The target is a NIPSNAP domain-containing protein from Chloroflexi bacterium RBG_13_60_13, possibly a single domain of it. Its site lies where a helical surface meets neighbouring strands, and the binder is a 114-residue nanobody. Every structure and binding change described here is a computational prediction, not an observation.

Target sequence: MALFITNTVRIKSGHAQEYLAWVPKIIPIYEKYGVKFHGAFQAAAGEGGTAVYLVSMRDFAAYEDAIQKMQADTAFQAAQKEGGNHIDGNVIQLLVPLPGSAMQ

Starting nanobody: QVQLVESGGGLVQVGGSLRLSCVVSGSFFGFLKMGWYRQAPGKRREMVADIFYDDSIKYAGSVKGRFTISRDNAKKTSYLQMNNVKPEDTGVYYCRLLAFGIYWGQGTQVTVSS

Predicted starting complex, target first:
């Protein structure tokens, strides 16, 4: 069963350019650990200055393995810290598909 | 911060029973799986039982039919019922949680005596 993950990020005021320049750098590193990107979105209305990501892992075992490897990867941790300098916070949700969802 | 605290370990006679508990505290908003692992002296830590978010369960072959994992969501607690214990069940039992990360308890000693 696939695991889906949403991450809603609040971008620091005045940091949008730096944050957006950082995003392409981190995506390949996540993909190295088996993260599949379904979408990355910027809020056009609603809570301004936010970005929303939808990603998935093949299964729970792949997610567990990725967490362990990313925690040991100092290059990944450094890149994640760089992105963190441009955000005020984030909310992550771990999701499983409902019956009938097109994404399974 | 999520914390896991095991209890219920101790001395138990061969063929006896023991119930371990693991209470989750802190900022806890659910899990993908919760489980019990054990480590005998000089051995690797091994899976004993896992219970998943949907209540599906997996057991190690060595404990199947003797041990039962369960949970109480209201109490944020996982239980391991150990029946018909054997000397090879001796070790430190650790609670483990997979959620936003991997979390471990400090462990509780189980000693099976003849």

Numbering runs sequentially along each chain, with no antibody scheme. The target offers helical Phe60, Tyr63, Glu64, Ile67, Gln68 and Gln71, strand residues Leu3, Ile92 and Leu94, and Val96 in a loop. The nanobody meets it with Leu32 and Lys33 in CDR1, Phe52 and Tyr53 in CDR2, and Arg96, Leu98, Ala99, Phe100 and Ile102 in CDR3. All mutations are in the nanobody, and each mutant is built from and compared with the template, the best design so far.

The model suggests that Leu98→Ile/Phe100→Ile leaves affinity lower than before. Leu98 lies against the target's Tyr63 and Glu64, but isoleucine keeps only Glu64. Ile100 retains the backbone hydrogen bond to target Tyr63 and the contact with Ile92, while losing Leu94. Both replacements are hydrophobic, so the likely problem is shape and reach. The template stays.

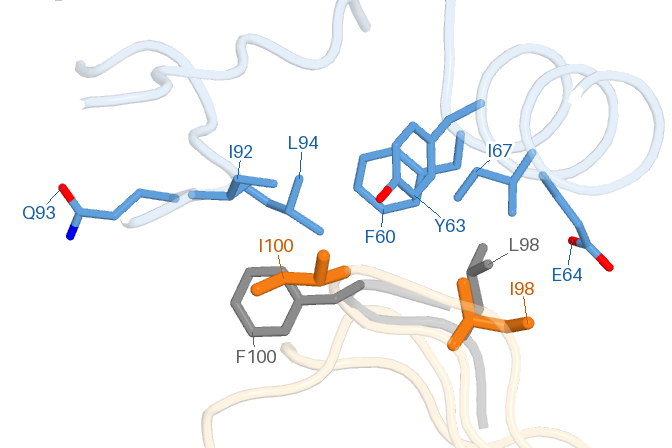
Leu98→Ile/Phe100→Ile near target Tyr63, Glu64, Ile92 and Leu94, with old side chains gray, new ones orange and target residues blue. Throughout, dashed lines are the polar contacts of just the one model drawn; the text follows the consensus of the predictions, so the two can differ.

Under Ala99→Leu/Gly101→Ala, predicted binding is better. Position 99 keeps its backbone hydrogen bond to the target's Tyr63, and Ala101 brushes Gln71 as well as the Tyr63 and Ile67 that glycine grazed. Such small contact changes explain little, though replacing glycine may steady CDR3. This mutant becomes the template, in which Phe100 rests on target Ile92 and Ile102 on Ile67 and Gln68.

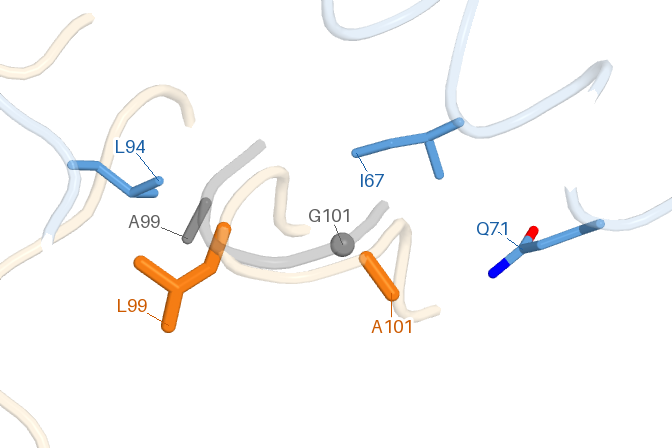
Ala99→Leu/Gly101→Ala beside target Ile67, Gln71 and Leu94.

For Phe100→Ala/Ile102→Gln, the computed call is far worse, and the model cannot place the nanobody reliably. Alanine removes the ring that covers the target's Ile92, while glutamine puts a polar amide where isoleucine meets Ile67 and Gln68. Two hydrophobic contacts are probably compromised at once.

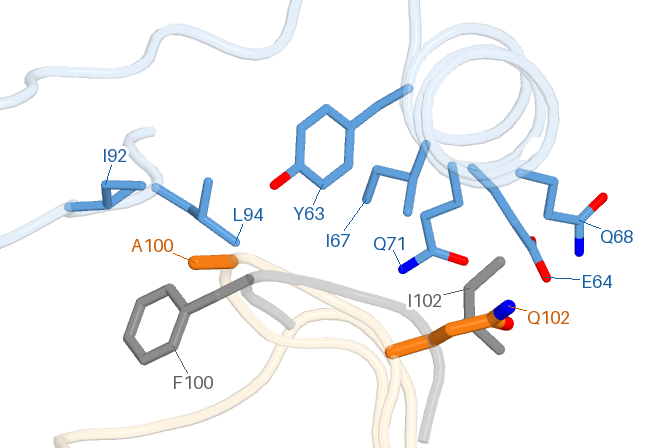
Phe100→Ala/Ile102→Gln with target Ile67, Gln68, Ile92 and Leu94.

Carrying Leu32→Trp/Phe100→Gln, the nanobody is expected to bind worse than the template. Tryptophan keeps leucine's contacts with the target's Leu3, Phe60, Tyr63 and Leu94 and adds Ile5, and Gln100 still reaches Ile92. Touching more residues need not mean fitting better: the indole may crowd its site, or the amide may be a poor partner for Ile92.

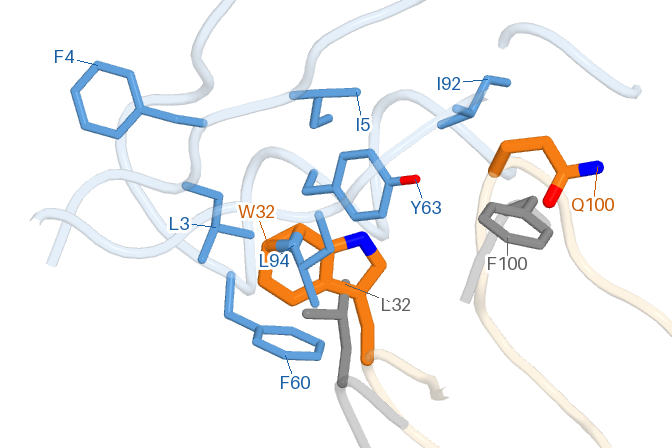
Leu32→Trp/Phe100→Gln among target Leu3, Ile5, Phe60, Tyr63, Ile92 and Leu94.

If Tyr53→Lys/Leu98→Ser is made, binding is likely to be much poorer, with no dependable binding geometry. Tyr53 ordinarily lies on the target's Phe60 and Val96, and Leu98 on Tyr63 and Glu64. A charged chain and a small hydroxyl presumably cover these surfaces badly.

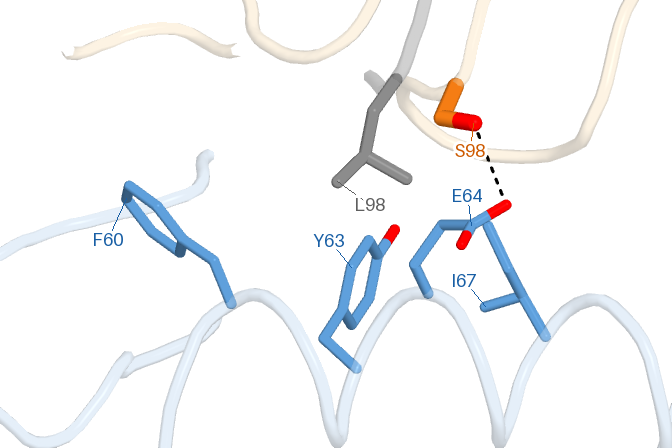
Leu98→Ser beside target Phe60, Tyr63, Glu64 and Ile67.

The model puts affinity far lower after Arg96→Gln/Leu99→Glu and finds no convincing complex. Glutamine cannot replace the salt bridge from the nanobody's Arg96 to the target's Glu64, and Glu99 adds negative charge to a loop that faces that acid and several hydrophobic residues. Either could account for the drop.

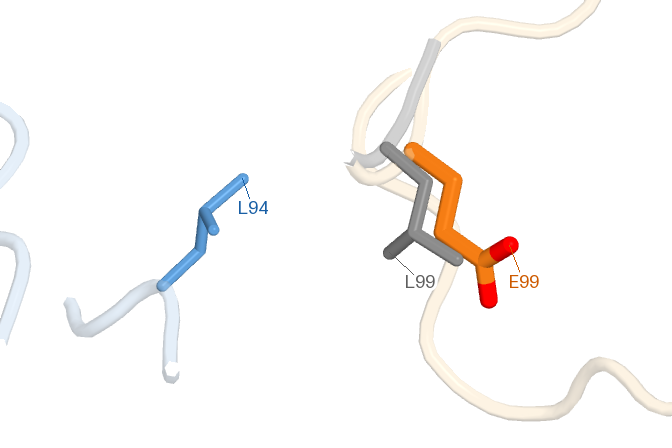
Leu99→Glu next to target Leu94.

With Leu98→Glu/Ile102→Arg, computed binding is much worse, and the nanobody's placement is uncertain. Glutamate replaces a leucine that touches the target's Tyr63 and Glu64, so like charges may repel. Arginine brings a long, charged chain to the spot where compact Ile102 meets target Ile67 and Gln68.

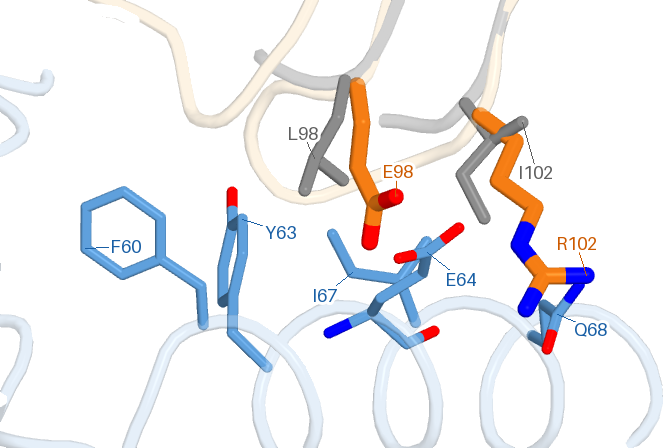
Leu98→Glu/Ile102→Arg laid onto the template's pose, with target Tyr63, Glu64, Ile67 and Gln68.

The prediction for Leu99→Ile/Ile102→Glu is far worse, without a trustworthy arrangement of the two proteins. Isoleucine branches right beside the backbone, which might disturb the hydrogen bond from position 99 to the target's Tyr63. Glu102 puts a carboxylate where a hydrocarbon sat against target Ile67 and Gln68.

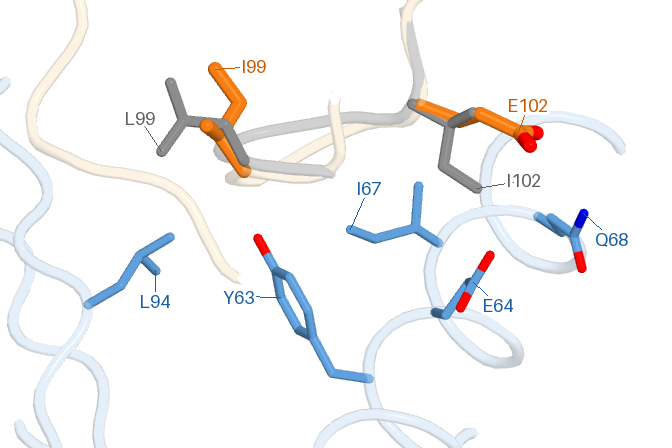
Leu99→Ile/Ile102→Glu superposed on the template's pose, with target Tyr63, Ile67, Gln68 and Leu94.

Bearing Leu32→Pro/Leu98→Arg, the nanobody is predicted to bind far worse than the template and has no clear position on the target. Proline constrains the CDR1 backbone and lacks leucine's reach toward target Leu3, Phe60, Tyr63 and Leu94. Arg98 might seem a natural partner for the target's Glu64, but the nanobody's Lys33 and Arg96 already pair with it, and leucine's fit against Tyr63 is given up.

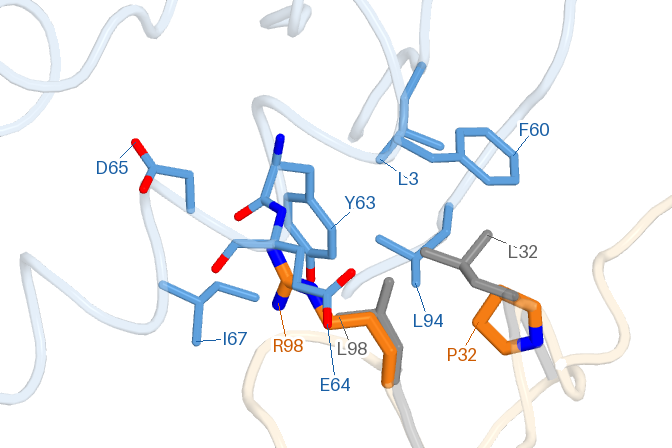
Leu32→Pro/Leu98→Arg placed on the template's pose, among target Leu3, Phe60, Tyr63, Glu64 and Leu94.

If Leu99→Ile/Phe100→Met is introduced, binding is likely to be far poorer. Ile99 loses the backbone hydrogen bond to the target's Tyr63 and only skims Tyr63 and Leu94. Met100 takes over that bond and still touches Ile92. Both mutants with Ile99 fare badly, which hints that its branching distorts the loop, although neither isolates it.

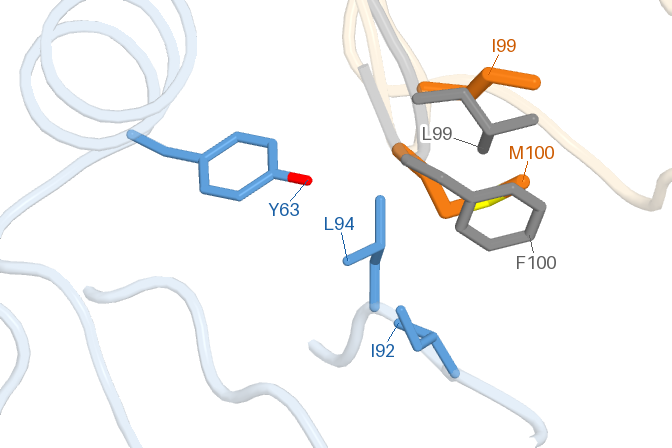
Leu99→Ile/Phe100→Met with target Tyr63, Ile92 and Leu94.

According to the model, Tyr53→Phe/Ile102→Met lowers affinity. Phe53 keeps the target's Phe60 and Val96 and gains Met1. Met102 retains Gln68 but exchanges Ile67 for Glu64. Trading a hydrophobic partner for a charged one is the more evident weakness.

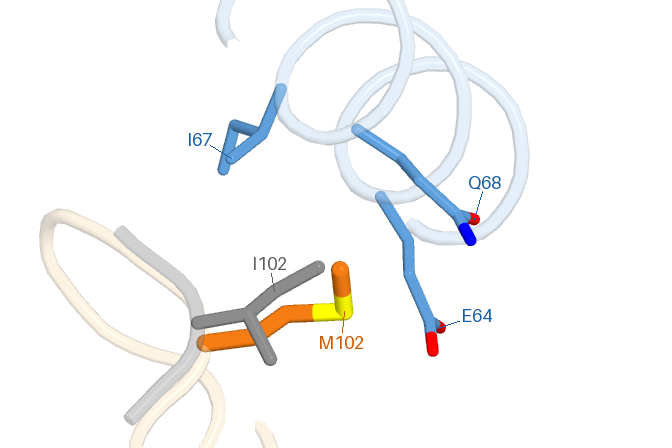
Ile102→Met beside target Glu64, Ile67 and Gln68.

Under Lys33→Phe/Ala101→Thr, expected binding is far worse, and no reliable complex emerges. Phenylalanine cannot supply Lys33's salt bridge to the target's Glu64. Threonine also adds bulk and a hydroxyl where alanine just fringes target Tyr63, Ile67 and Gln71, so the lost charge is only one possible cause.

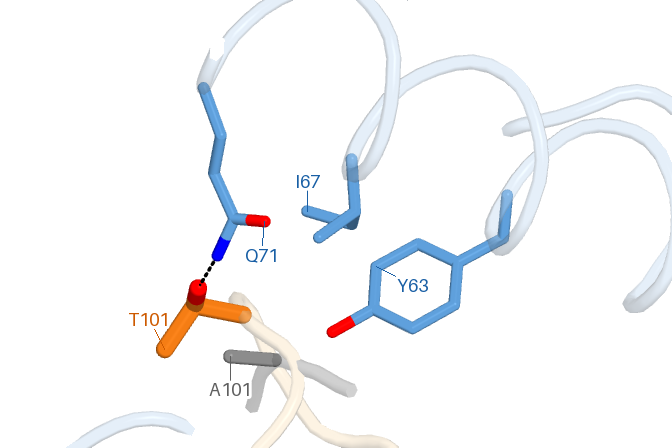
Ala101→Thr near target Tyr63, Ile67 and Gln71.

For Tyr53→Arg/Phe100→Val, the model's verdict is worse. Arg53 still lies along the target's Phe60 and Val96, and Val100 still touches Ile92, but the backbone hydrogen bond to Tyr63 moves from Leu99 to Val100. The same partners are reached without the two aromatic rings, probably less snugly.

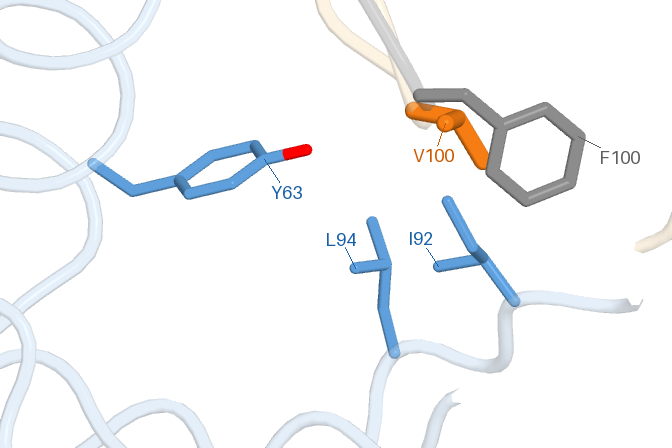
Phe100→Val with target Tyr63, Ile92 and Leu94.

Carrying Leu32→Thr/Ile102→Met, the nanobody is predicted to bind much worse than the template, and its docking is unresolved. Met102, in place of the isoleucine on target Ile67 and Gln68, has already appeared in a milder loss. That points toward Thr32, which brings a hydroxyl to the largely nonpolar patch of target Leu3, Phe60, Tyr63 and Leu94.

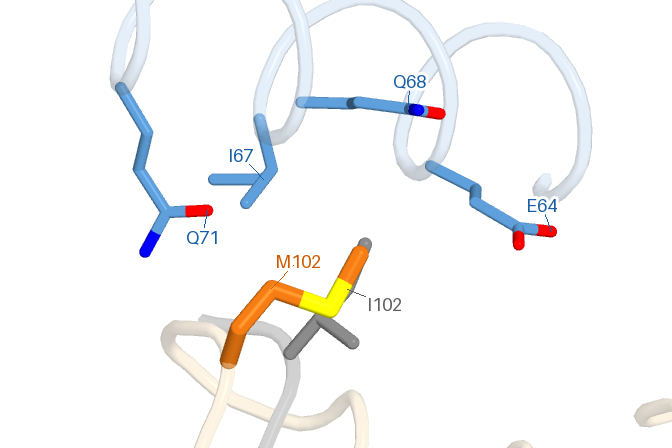
Ile102→Met among target Glu64, Ile67, Gln68 and Gln71.

If Leu32→Val/Tyr53→Phe is made, binding is likely to be comparable. Val32 keeps the target's Phe60 and Tyr63 but gives up Leu3 and Leu94, while Phe53 again adds Met1 to Phe60 and Val96. Valine is about the size of threonine, so position 32 seems to tolerate shrinking better than polarity. The result also makes Met102 the likelier liability in Tyr53→Phe/Ile102→Met. The template is unchanged.

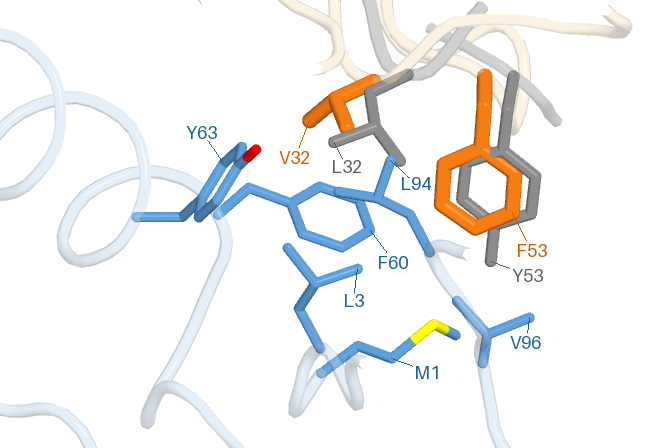
Leu32→Val/Tyr53→Phe with target Met1, Leu3, Phe60, Tyr63, Leu94 and Val96.

The model suggests that Lys33→His/Phe100→Met leaves affinity far lower, with no well-defined complex. Histidine is shorter than lysine and mostly uncharged at neutral pH, making it a poor substitute in the salt bridge to the target's Glu64. Methionine also removes the ring from target Ile92. Both replacements of Lys33 accompany large predicted losses, though neither comes alone.

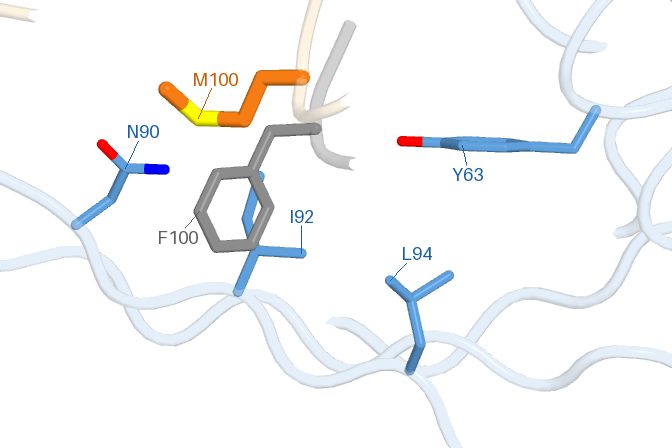
Phe100→Met near target Tyr63, Asn90, Ile92 and Leu94.

With Phe28→Asp/Phe29→Asn, modelled binding is better. Neither CDR1 position touches the target consistently, before or after. Elsewhere, Ile102 gains a backbone hydrogen bond to the target's Gln71, and Tyr53 loses contact with the target's Val96. The effect appears indirect, perhaps because polar side chains let the loop settle differently. Both mutations enter the template.

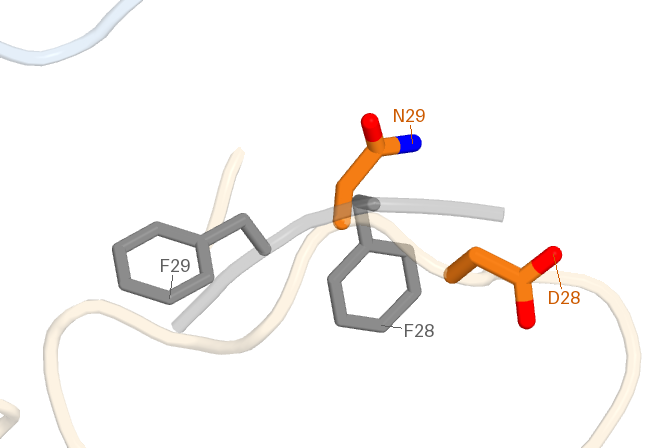
Phe28→Asp/Phe29→Asn, with no target residue close enough to be drawn.

For Gly30→Asn/Phe52→Trp, the computed call is better. Position 30 in CDR1 has no lasting target contact as either residue. Trp52 lies on the target's Phe60 as phenylalanine did, while Leu32 loses the target's Leu3. The broader indole may cover Phe60 more fully, or asparagine may restrain the loop; the contacts cannot separate these ideas. Both mutations are kept.

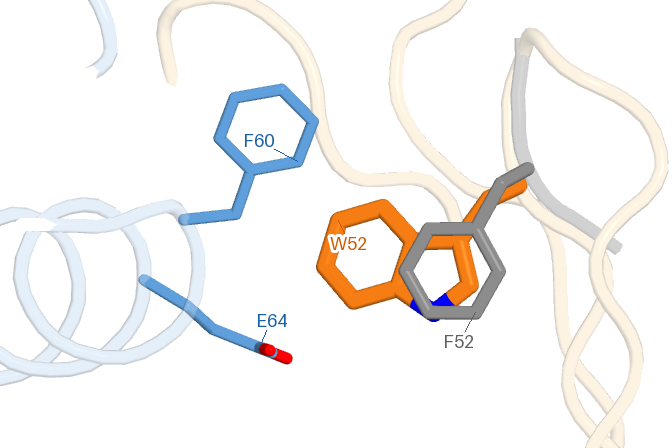
Phe52→Trp beside target Phe60 and Glu64.

The best design overall therefore carries Phe28→Asp/Phe29→Asn/Gly30→Asn/Phe52→Trp/Ala99→Leu/Gly101→Ala. It is predicted to bind far better than the starting nanobody, with a confidently modelled interface.

Final nanobody: QVQLVESGGGLVQVGGSLRLSCVVSGSDNNFLKMGWYRQAPGKRREMVADIWYDDSIKYAGSVKGRFTISRDNAKKTSYLQMNNVKPEDTGVYYCRLLLFAIYWGQGTQVTVSS

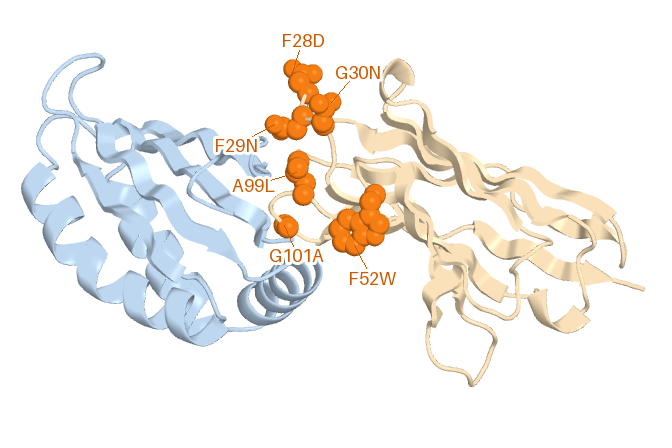
The whole final complex, with the target pale blue, the nanobody pale orange and side chains that differ from the start as orange spheres.

For this target, the predictions favor hydrophobic coverage around a charged anchor. The target's Glu64 pairs with the nanobody's Lys33 and Arg96, so keep both positive. Target Phe60 suits aromatic rings at 52 and 53, here tryptophan and tyrosine. Position 32 favors an aliphatic side chain, leucine or possibly valine, against target Tyr63. In CDR3, the favored set is Leu98 on target Tyr63 and Glu64, Leu99 with its backbone bonded to Tyr63, Phe100 over Ile92 and Leu94, a small alanine at 101, and Ile102 on Ile67 and Gln68 with its backbone bonded to Gln71. Positions 28 to 30, which make no steady contact, can be polar.

The predictions argue against removing either positive charge, putting polar or charged side chains at 32, 98 or 102, placing proline at 32 or isoleucine or glutamate at 99, and giving up the ring at 100. Because the mutations come in pairs, each of these single-position preferences remains an inference.